Antibody Fv against a Streptomyces kaniharaensis response regulator

The starting design is an antibody Fv that sits across one helix of a response regulator transcription factor from Streptomyces kaniharaensis, and over the loop that follows that helix. All structures and outcomes on this page are computed rather than measured, and real binding may differ.

Target: MVTLTSRQQQILRLVAEGHTNAAIGRRLNITEQAAGSAVARLLAKLGARDRANLVHIAHQHRLLTHVECGTHNGYRRHQKRREPACTDCREAERIHSAIRRAQTRRAA

Starting design: VH: QVQLQESGPGLVKPSETLSLTCTVSGGSVNSDESSWIRQPPGKGLEWIGYISAIEFTSYNPSLRSRVTISVDTSKNQFSLKLSSVTAADTAVYYCARLAEDDDNPFGIRVIWGQGTMVTVSS VL: DIQMTQSPSSLSASVGDRVTITCQASQDIGNLLNWYQQKPGKAPKLLIYDASNLQTGVPSRFSGSGSGTDFTFTISSLQPEDIATYYCQQFYNLTWTFGLGTKVDIK

Co-folded model of the target and the binder:
Amino acid sequence: MVTLTSRQQQILRLVAEGHTNAAIGRRLNITEQAAGSAVARLLAKLGARDRANLVHIAHQHRLLTHVECGTHNGYRRHQKRREPACTDCREAERIHSAIRRAQTRRAA
Amino acid sequence: QVQLQESGPGLVKPSETLSLTCTVSGGSVNSDESSWIRQPPGKGLEWIGYISAIEFTSYNPSLRSRVTISVDTSKNQFSLKLSSVTAADTAVYYCARLAEDDDNPFGIRVIWGQGTMVTVSS
Amino acid sequence: DIQMTQSPSSLSASVGDRVTITCQASQDIGNLLNWYQQKPGKAPKLLIYDASNLQTGVPSRFSGSGSGTDFTFTISSLQPEDIATYYCQQFYNLTWTFGLGTKVDIK
Repeated sequence: MVTLTSRQQQILRLVAEGHTNAAIGRRLNITEQAAGSAVARLLAKLGARDRANLVHIAHQHRLLTHVECGTHNGYRRHQKRREPACTDCREAERIHSAIRRAQTRRAA
Repeated sequence: QVQLQESGPGLVKPSETLSLTCTVSGGSVNSDESSWIRQPPGKGLEWIGYISAIEFTSYNPSLRSRVTISVDTSKNQFSLKLSSVTAADTAVYYCARLAEDDDNPFGIRVIWGQGTMVTVSS
Repeated sequence: DIQMTQSPSSLSASVGDRVTITCQASQDIGNLLNWYQQKPGKAPKLLIYDASNLQTGVPSRFSGSGSGTDFTFTISSLQPEDIATYYCQQFYNLTWTFGLGTKVDIK
């Protein structure tokens, strides 16, 4: 199974969502050139010819599904697809809810 | 960290196949791209090829017909085979990996093995 | 196939001199170029990545610039420990190519 770092997963997700290197740079608070170099290194890591091929390879290896797992947004995406949430997404939602409850008690 | 160690025969006969192994420790062989580079005595660095995390291979065009790079995840190793060797293939052979810099999340490190001398001689 | 033309092949300079090495790529490679230092009997050491970024732990007298096809590596004030051979290396389009190297010596 191919393993991506957290940073590589962030870059992959943003590429798959159609963001330019400039937009990736703004979202991650890095330069456009740094984003471009990070995308180029991810292409090399996965043997992808270009960004479209990268997204195709990522789907073949289920790397985009894993990028969305373990987050509140991943939990909501399972709900939108009317499918069971994975273990990581259920744990992330449990933690998210606990934080919200703690914040509500402080405000009250 | 990740460390690399080349191993294999130091002497190979002409027309035979040169076979080297690089053992990865402190990390997984399939987490990053893995490369072979060589340097003939007194000459510059020559890239041989790399194998990606999904086992995609890319080779130096001048060597491609003779080169195979492969991975064995059960042994945490990647390997080089170079067929039909001649004296021109005498060189120090390095394995290398490109990794993210632990201290700079958009920086890199290139991790090199110590190199192993392979002599092609009768 | 991307070729890298590195020059000069060798140079001698005095301690404190500014040293400049160039690489020219046979096609536009953006900023996808690294610079390495290699001392005799040792594996190469990465100094500059992505044309201009100084690797962690590398002295600030080393720098790189350029994009596209023309790249420059500079040592602002040459030190005795900088005696080595320097290589550029492109990594565009899933291949690597090293320049032929520049041997730097002290007069």

Binder residues carry the prefix H: (heavy chain) or L: (light chain), and residues without a prefix belong to the target. Numbering is sequential along each chain and follows no antibody scheme.

The light chain lies along the helix. L:N31 and L:D50 hydrogen-bond to S37, L:D50 forms a salt bridge with R41, L:L32 rests on A40, and L:L94 reaches A44 and G47. The heavy chain surrounds the end of the helix: H:Y50 hydrogen-bonds to the backbone of A44, H:D32 pairs with K45, and the backbones of H:S31 and H:A53 also bond to K45. H:I54 sits against V2, L46 and H61, and H:F56 covers G47. In CDR-H3, H:E100 meets T5 and Q8, H:P105 and H:F106 lie against R7, and H:I108 leans on R41.

Each mutant is compared with the reference, meaning the best design up to that point. Edits are carried forward only where stated.

1. Variant L:N31D is predicted to behave as a weaker binder. In the reference, this CDR-L1 asparagine hydrogen-bonds to S37. The mutant cannot be placed reliably on the target, so its contacts are unknown. Aspartate has a similar shape, but it loses the amide's hydrogen-bond donor and adds a negative charge near L:D50, either of which could be responsible.

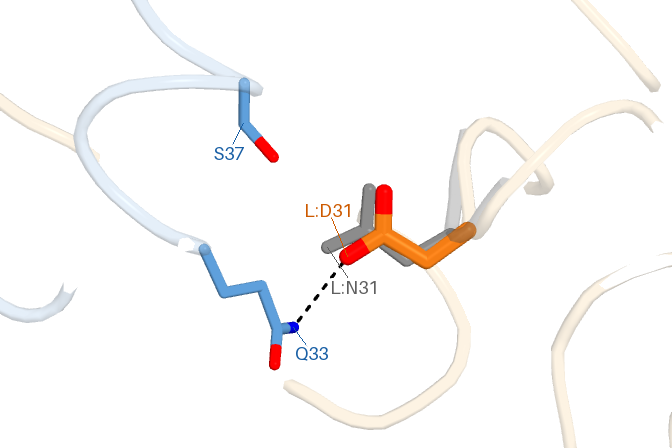
L:N31D beside target Q33 and S37, with the old side chain in gray, the new one in orange and target residues in blue. Dashes in these pictures mark polar contacts in a single prediction; the description keeps to bonds found in a majority of the models.

2. Introducing H:Y50K lowers the predicted affinity for the target. The CDR-H2 tyrosine hydrogen-bonds to the backbone of A44, and with lysine no dependable binding mode emerges. A flexible, charged chain is probably a poor substitute for a rigid ring that holds a hydroxyl in place.

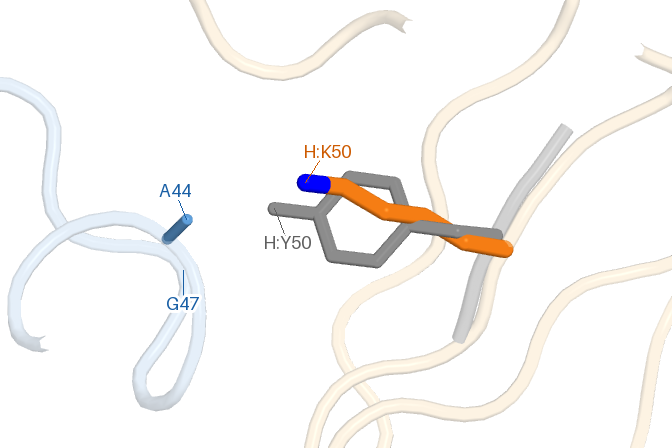
H:Y50K with target A44 and G47.

3. Predicted affinity for the L:L94I mutant goes down. The CDR-L3 leucine lies against A44 and G47, whereas the mutant's placement is uncertain. The two side chains are similarly hydrophobic, so the loss may come from shape: isoleucine branches closer to the backbone, which could alter the loop or its fit over these small residues.

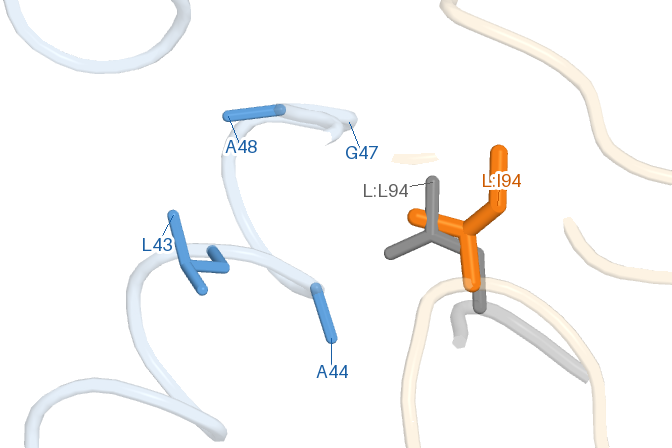
L:L94I with target L43, A44, G47 and A48.

4. Variant H:S31N is expected to bind about as well as the reference. Serine and asparagine at this CDR-H1 position both hydrogen-bond to K45 through their own backbone. That likely explains why the side chain can be exchanged with little effect.

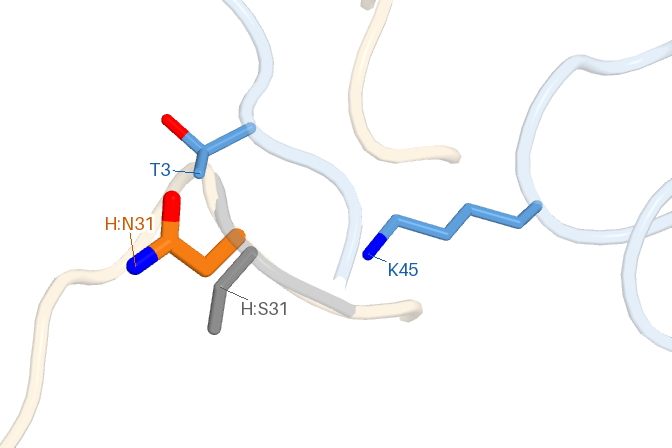
H:S31N with target T3 and K45.

5. Introducing L:T95P raises the predicted affinity, and this mutant becomes the reference. Neither threonine nor proline makes a lasting contact with the target, but the next residue in CDR-L3, L:W96, now rests on A44. Proline is common at this position in kappa light chains and restricts the backbone. It may help indirectly by shaping the loop so that the tryptophan meets the helix.

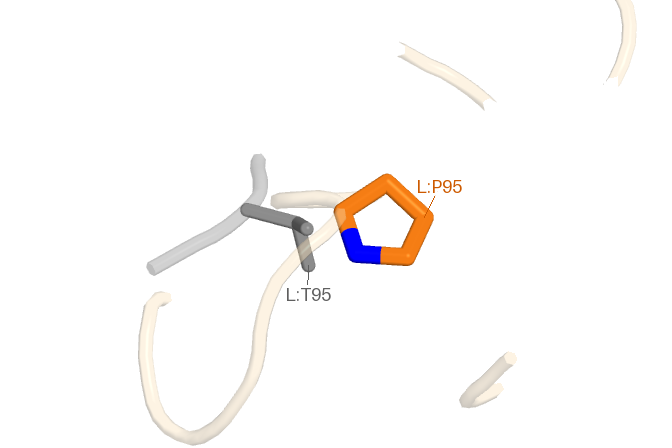
L:T95P, with no target residue near enough to be drawn.

6. Predicted affinity for the L:Y49F mutant stays about the same. This framework tyrosine only grazes R41, and phenylalanine has no consistent contact with the target. Elsewhere, H:E33 comes to lie against A44. The hydroxyl appears to contribute little at this edge of the interface.

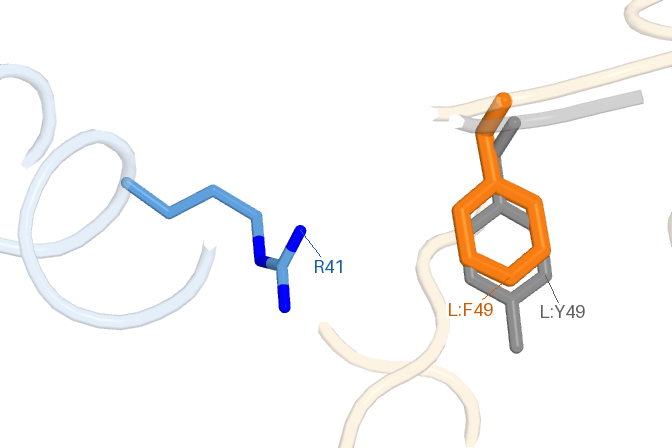
L:Y49F with target R41.

7. Variant L:F91E is modelled as a poorer binder. The CDR-L3 phenylalanine lies against R41, and glutamate replaces that contact with a salt bridge. H:Y50 gains packing with A44 and H:F106 with L28, while H:E100 loses the hydrogen bond it makes to Q8 in the reference. Arginine offers a flat group and a long carbon chain for a ring to cover, and the new charge pair may not repay the loss of that cover and the cost of stripping water from a carboxylate.

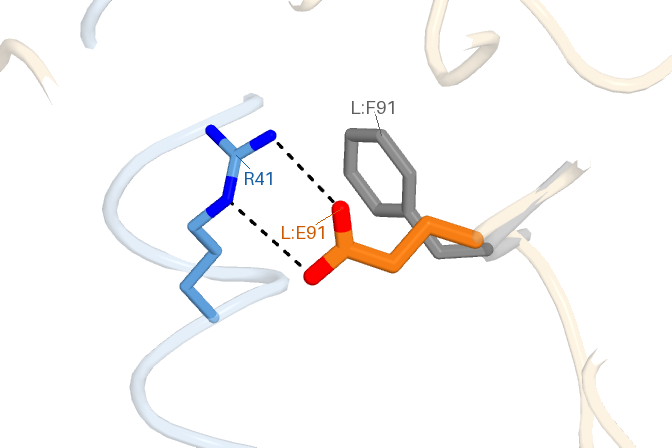
L:F91E with target R41.

8. Introducing L:Y49K+L:D50P sharply lowers the predicted affinity. In CDR-L2, L:D50 holds S37 by a hydrogen bond and R41 by a salt bridge. Proline does neither and touches Q33 instead, while the lysine finds no stable partner. The Fv shifts on the target: H:D32 pairs with R41, but the bonds from H:Y50 to A44 and from H:E100 to Q8 disappear, as does the contact of L:L32 with S37. Losing the aspartate is a plausible cause, though the effects of the two edits cannot be separated.

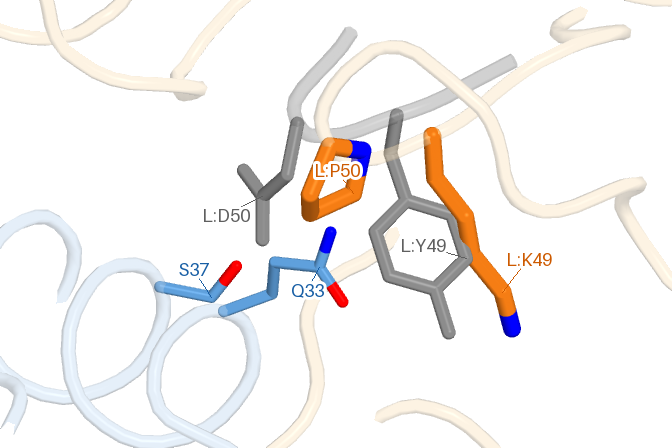
L:Y49K+L:D50P with target Q33 and S37, the old binder overlaid on the new pose.

9. Predicted affinity for the H:S52N+H:F56H mutant drops steeply. In the reference CDR-H2, H:S52 skims the stretch from A44 to G47, and H:F56 covers G47. The mutant has no trustworthy pose. Asparagine may crowd a tight space, or histidine may be too polar a cover for the glycine, but neither edit is isolated.

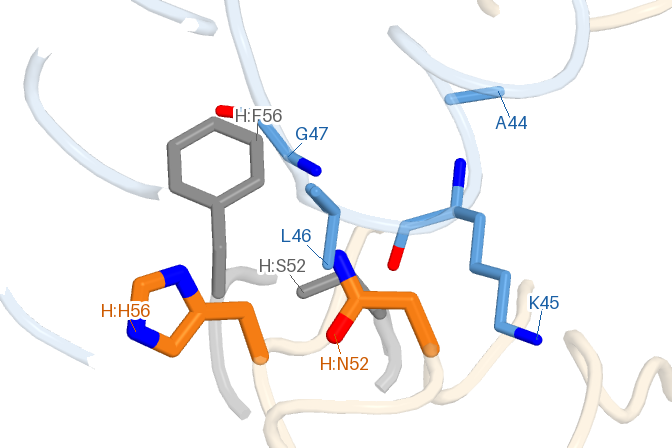
H:S52N+H:F56H with target A44, K45, L46 and G47.

10. Variant L:D50E is predicted to bind less well. Glutamate keeps both the hydrogen bond to S37 and the salt bridge with R41. It also presses against S37, and H:S52 gains a contact with L46. These contacts do not explain the loss. One possibility is that the longer side chain reaches the same partners only with some strain.

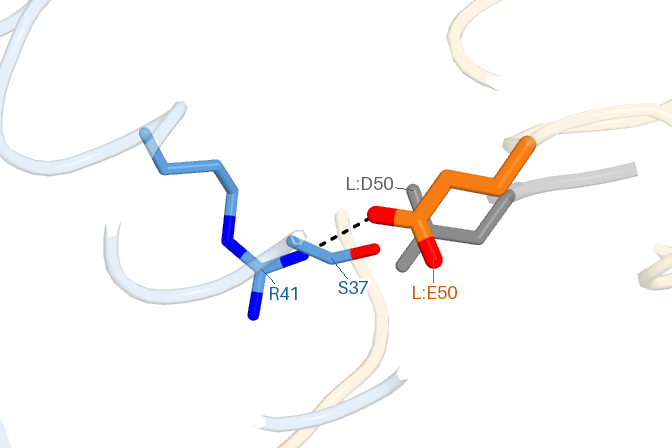
L:D50E with target S37 and R41.

11. Introducing H:E100D leaves the predicted affinity about where it is. The shorter CDR-H3 acid keeps the hydrogen bond to Q8, touches T5 and forms salt bridges with R41 and K45. H:D32 and H:E33 also pair with R41, but L:D50 loses its salt bridge to that arginine and H:I108 no longer rests on it. The gains and losses seem to cancel, so extra charge pairs need not mean a better interface.

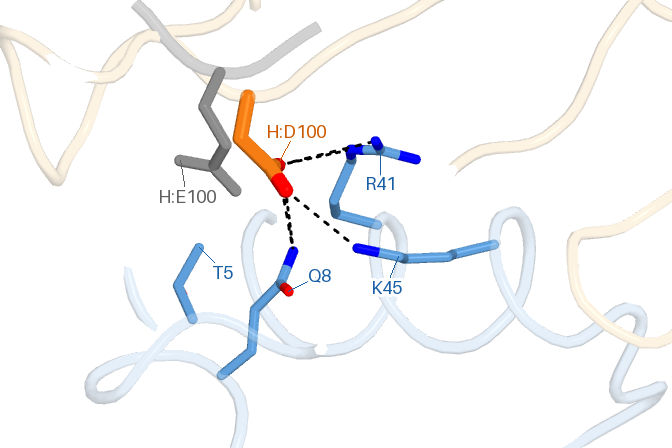
H:E100D with target T5, Q8, R41 and K45, the old binder overlaid on the new pose.

12. Predicted affinity for the H:F56P+L:W96A mutant falls a long way. In the reference, H:F56 covers G47 and L:W96 covers A44. With both rings removed, the Fv has no well-defined position on the target. Small target residues probably need bulk from the binder to fill the space above them, and proline could also distort CDR-H2. Either edit, or both, may be responsible.

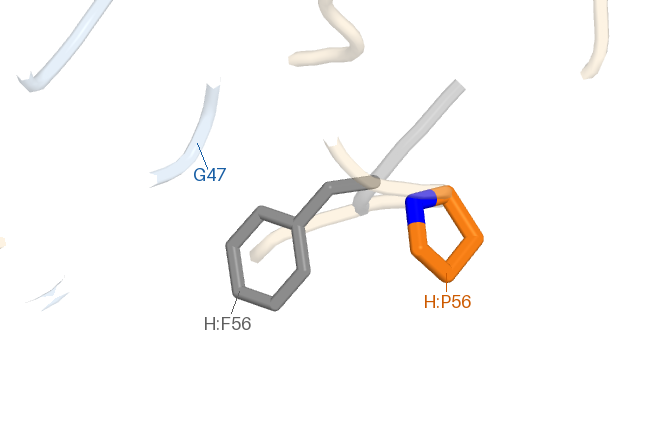
The H:F56P edit with target G47, the mutant overlaid on the earlier design's pose.

13. Variant H:Y50F is predicted to behave as a severely compromised binder. The edit removes only the hydroxyl, the group available for the hydrogen bond to the A44 backbone, yet no reliable pose remains. Together with H:Y50K, this suggests that the site favors the whole tyrosine, since neither the ring alone nor a flexible hydrogen-bond donor replaces it.

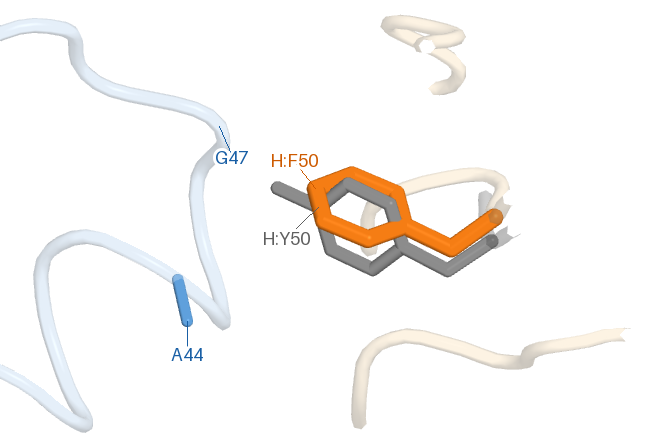
H:Y50F with target A44 and G47.

14. Introducing H:N30L keeps the computed affinity roughly level. The CDR-H1 asparagine only brushes M1 and V2 at the start of the target chain, and leucine makes no persistent contact. H:E33 settles against A44 without evident benefit. The position seems too peripheral for a hydrophobic side chain to add anything.

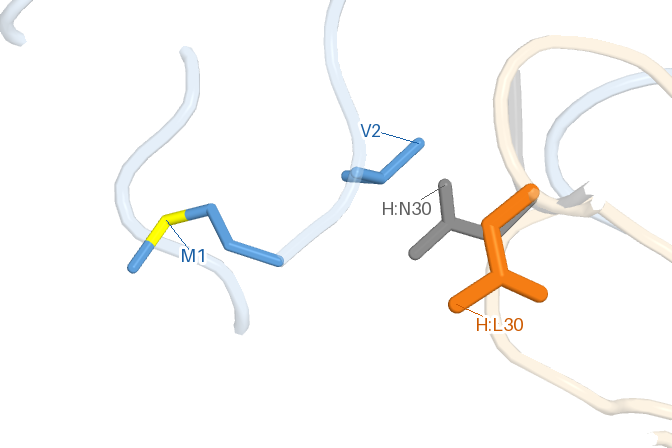
H:N30L with target M1 and V2.

15. Predicted affinity for the H:I54V+H:F56I mutant goes up, and both edits join L:T95P in the reference. Valine keeps the contacts with V2, L46 and H61 but gives up I57, which H:I56 now reaches while still covering G47. H:S52 lies against L46 and hydrogen-bonds to its backbone. H:Y50 trades its bond to A44 for packing against G47, so that bond is dispensable in this setting. The smaller pair may let CDR-H2 seat more closely, although neither edit can be credited alone.

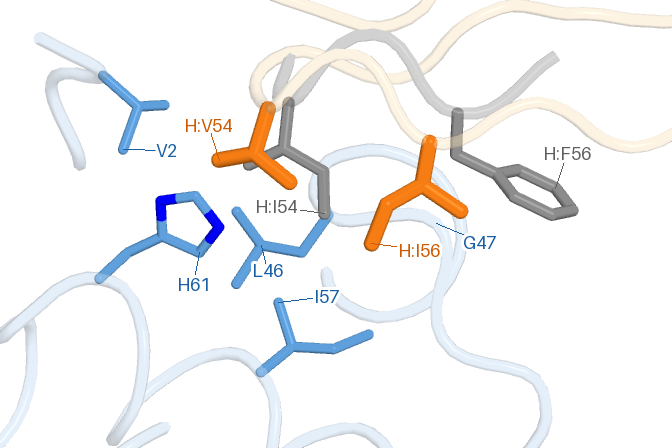
H:I54V+H:F56I with target V2, L46, G47, I57 and H61.

16. Variant H:D32Y+H:I56F is expected to be a weaker binder. In CDR-H1, tyrosine lies against K45, as the aspartate does in the current reference. The restored phenylalanine covers G47 but misses I57. H:S52 loses its bond to L46, and H:Y50 leaves G47 and bonds to A44 again. This reversal suggests that isoleucine supports the newer CDR-H2 arrangement, but removing a negative charge beside K45 may also contribute.

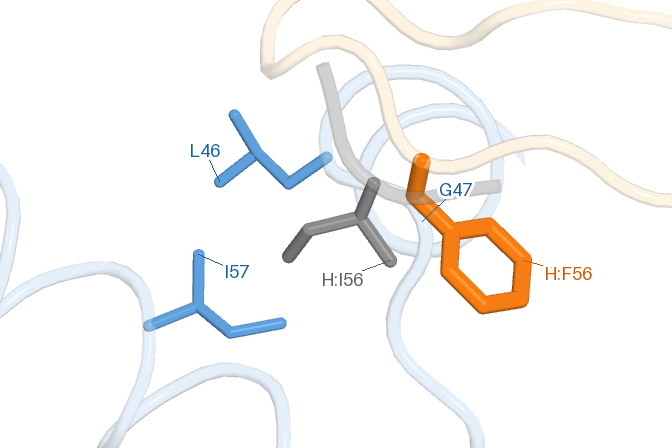
The H:I56F edit with target L46, G47 and I57.

17. Introducing H:I108P raises the predicted affinity, and the edit is carried into the reference. Proline rests on R41 as isoleucine does, but the contacts of the surrounding CDR-H3 change. H:D101 gains a backbone hydrogen bond to Q8 and lies against R41, and H:D103 meets T5. In exchange, H:L98 leaves R41, H:E100 loses its bond to Q8, and H:F106 leaves R7. The benefit plausibly comes from proline favoring a different loop shape.

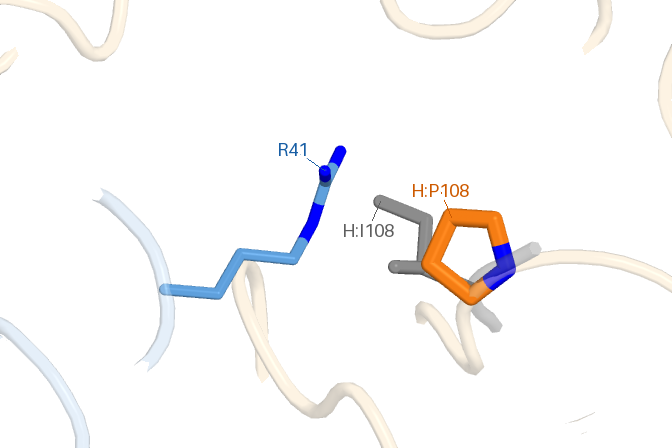
H:I108P with target R41.

18. Predicted affinity for the H:E33I mutant goes down sharply. The CDR-H1 glutamate is only in marginal contact with A44 and K45, whereas isoleucine presses against both. H:F106 also regains contacts with R7, I30 and R41. However, H:D32 comes away from K45, and the hydrogen bonds from H:S52 to L46 and from H:D101 to Q8 are lost. The branched side chain may unseat the neighboring loops, and losing an acid near this basic surface may add to the cost.

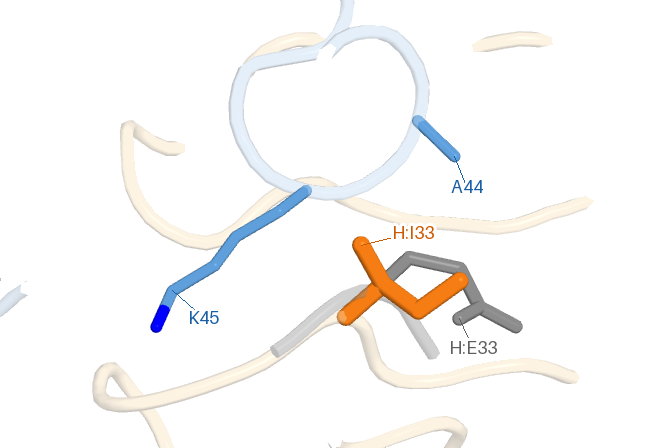
H:E33I with target A44 and K45.

The best design overall is mutant 17, which carries H:I54V+H:F56I+H:I108P+L:T95P. It is predicted to bind far better than the starting design, and its interface is modelled with confidence.

Final design: VH: QVQLQESGPGLVKPSETLSLTCTVSGGSVNSDESSWIRQPPGKGLEWIGYISAVEITSYNPSLRSRVTISVDTSKNQFSLKLSSVTAADTAVYYCARLAEDDDNPFGPRVIWGQGTMVTVSS VL: DIQMTQSPSSLSASVGDRVTITCQASQDIGNLLNWYQQKPGKAPKLLIYDASNLQTGVPSRFSGSGSGTDFTFTISSLQPEDIATYYCQQFYNLPWTFGLGTKVDIK

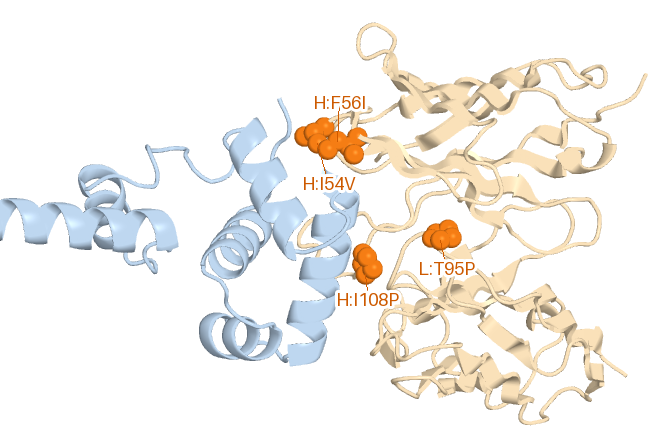
The whole final complex, with the target in pale blue, the binder in pale orange and the side chains that differ from the start as orange spheres.

Along the target helix, the predictions favor a mix of polar bonds and packing around S37 and R41. The preferred residues are a short acid, L:D50, that bonds to both, an aromatic ring, L:F91, against the arginine, and a neutral amide, L:N31, nearby. Around the small residues A44 and G47, they favor the bulk of H:Y50, hydroxyl included, with L:W96 resting on A44 and leucine retained at L:94.

At the end of the helix, the favored design keeps the acids H:D32 and H:E33 near K45 and a small H:S52 bonded to the L46 backbone. The compact aliphatic pair H:V54 and H:I56 covers the patch formed by V2, L46, G47, I57 and H61. The evidence for H:32, H:52, H:54, H:56 and L:96 comes from paired edits, so their individual needs are less certain. Prolines at L:95 and H:108 each improve predicted binding, probably by shaping the loops that carry other contacts.

The predictions argue against adding acids at L:31 or L:91, lengthening the acid at L:50, replacing the tyrosine at H:50, or putting isoleucine at H:33 or L:94. The edits tried at H:30, H:31, H:100 and L:49 make little difference. Overall, they favor loops that fit closely around the helix over additional salt bridges to R41.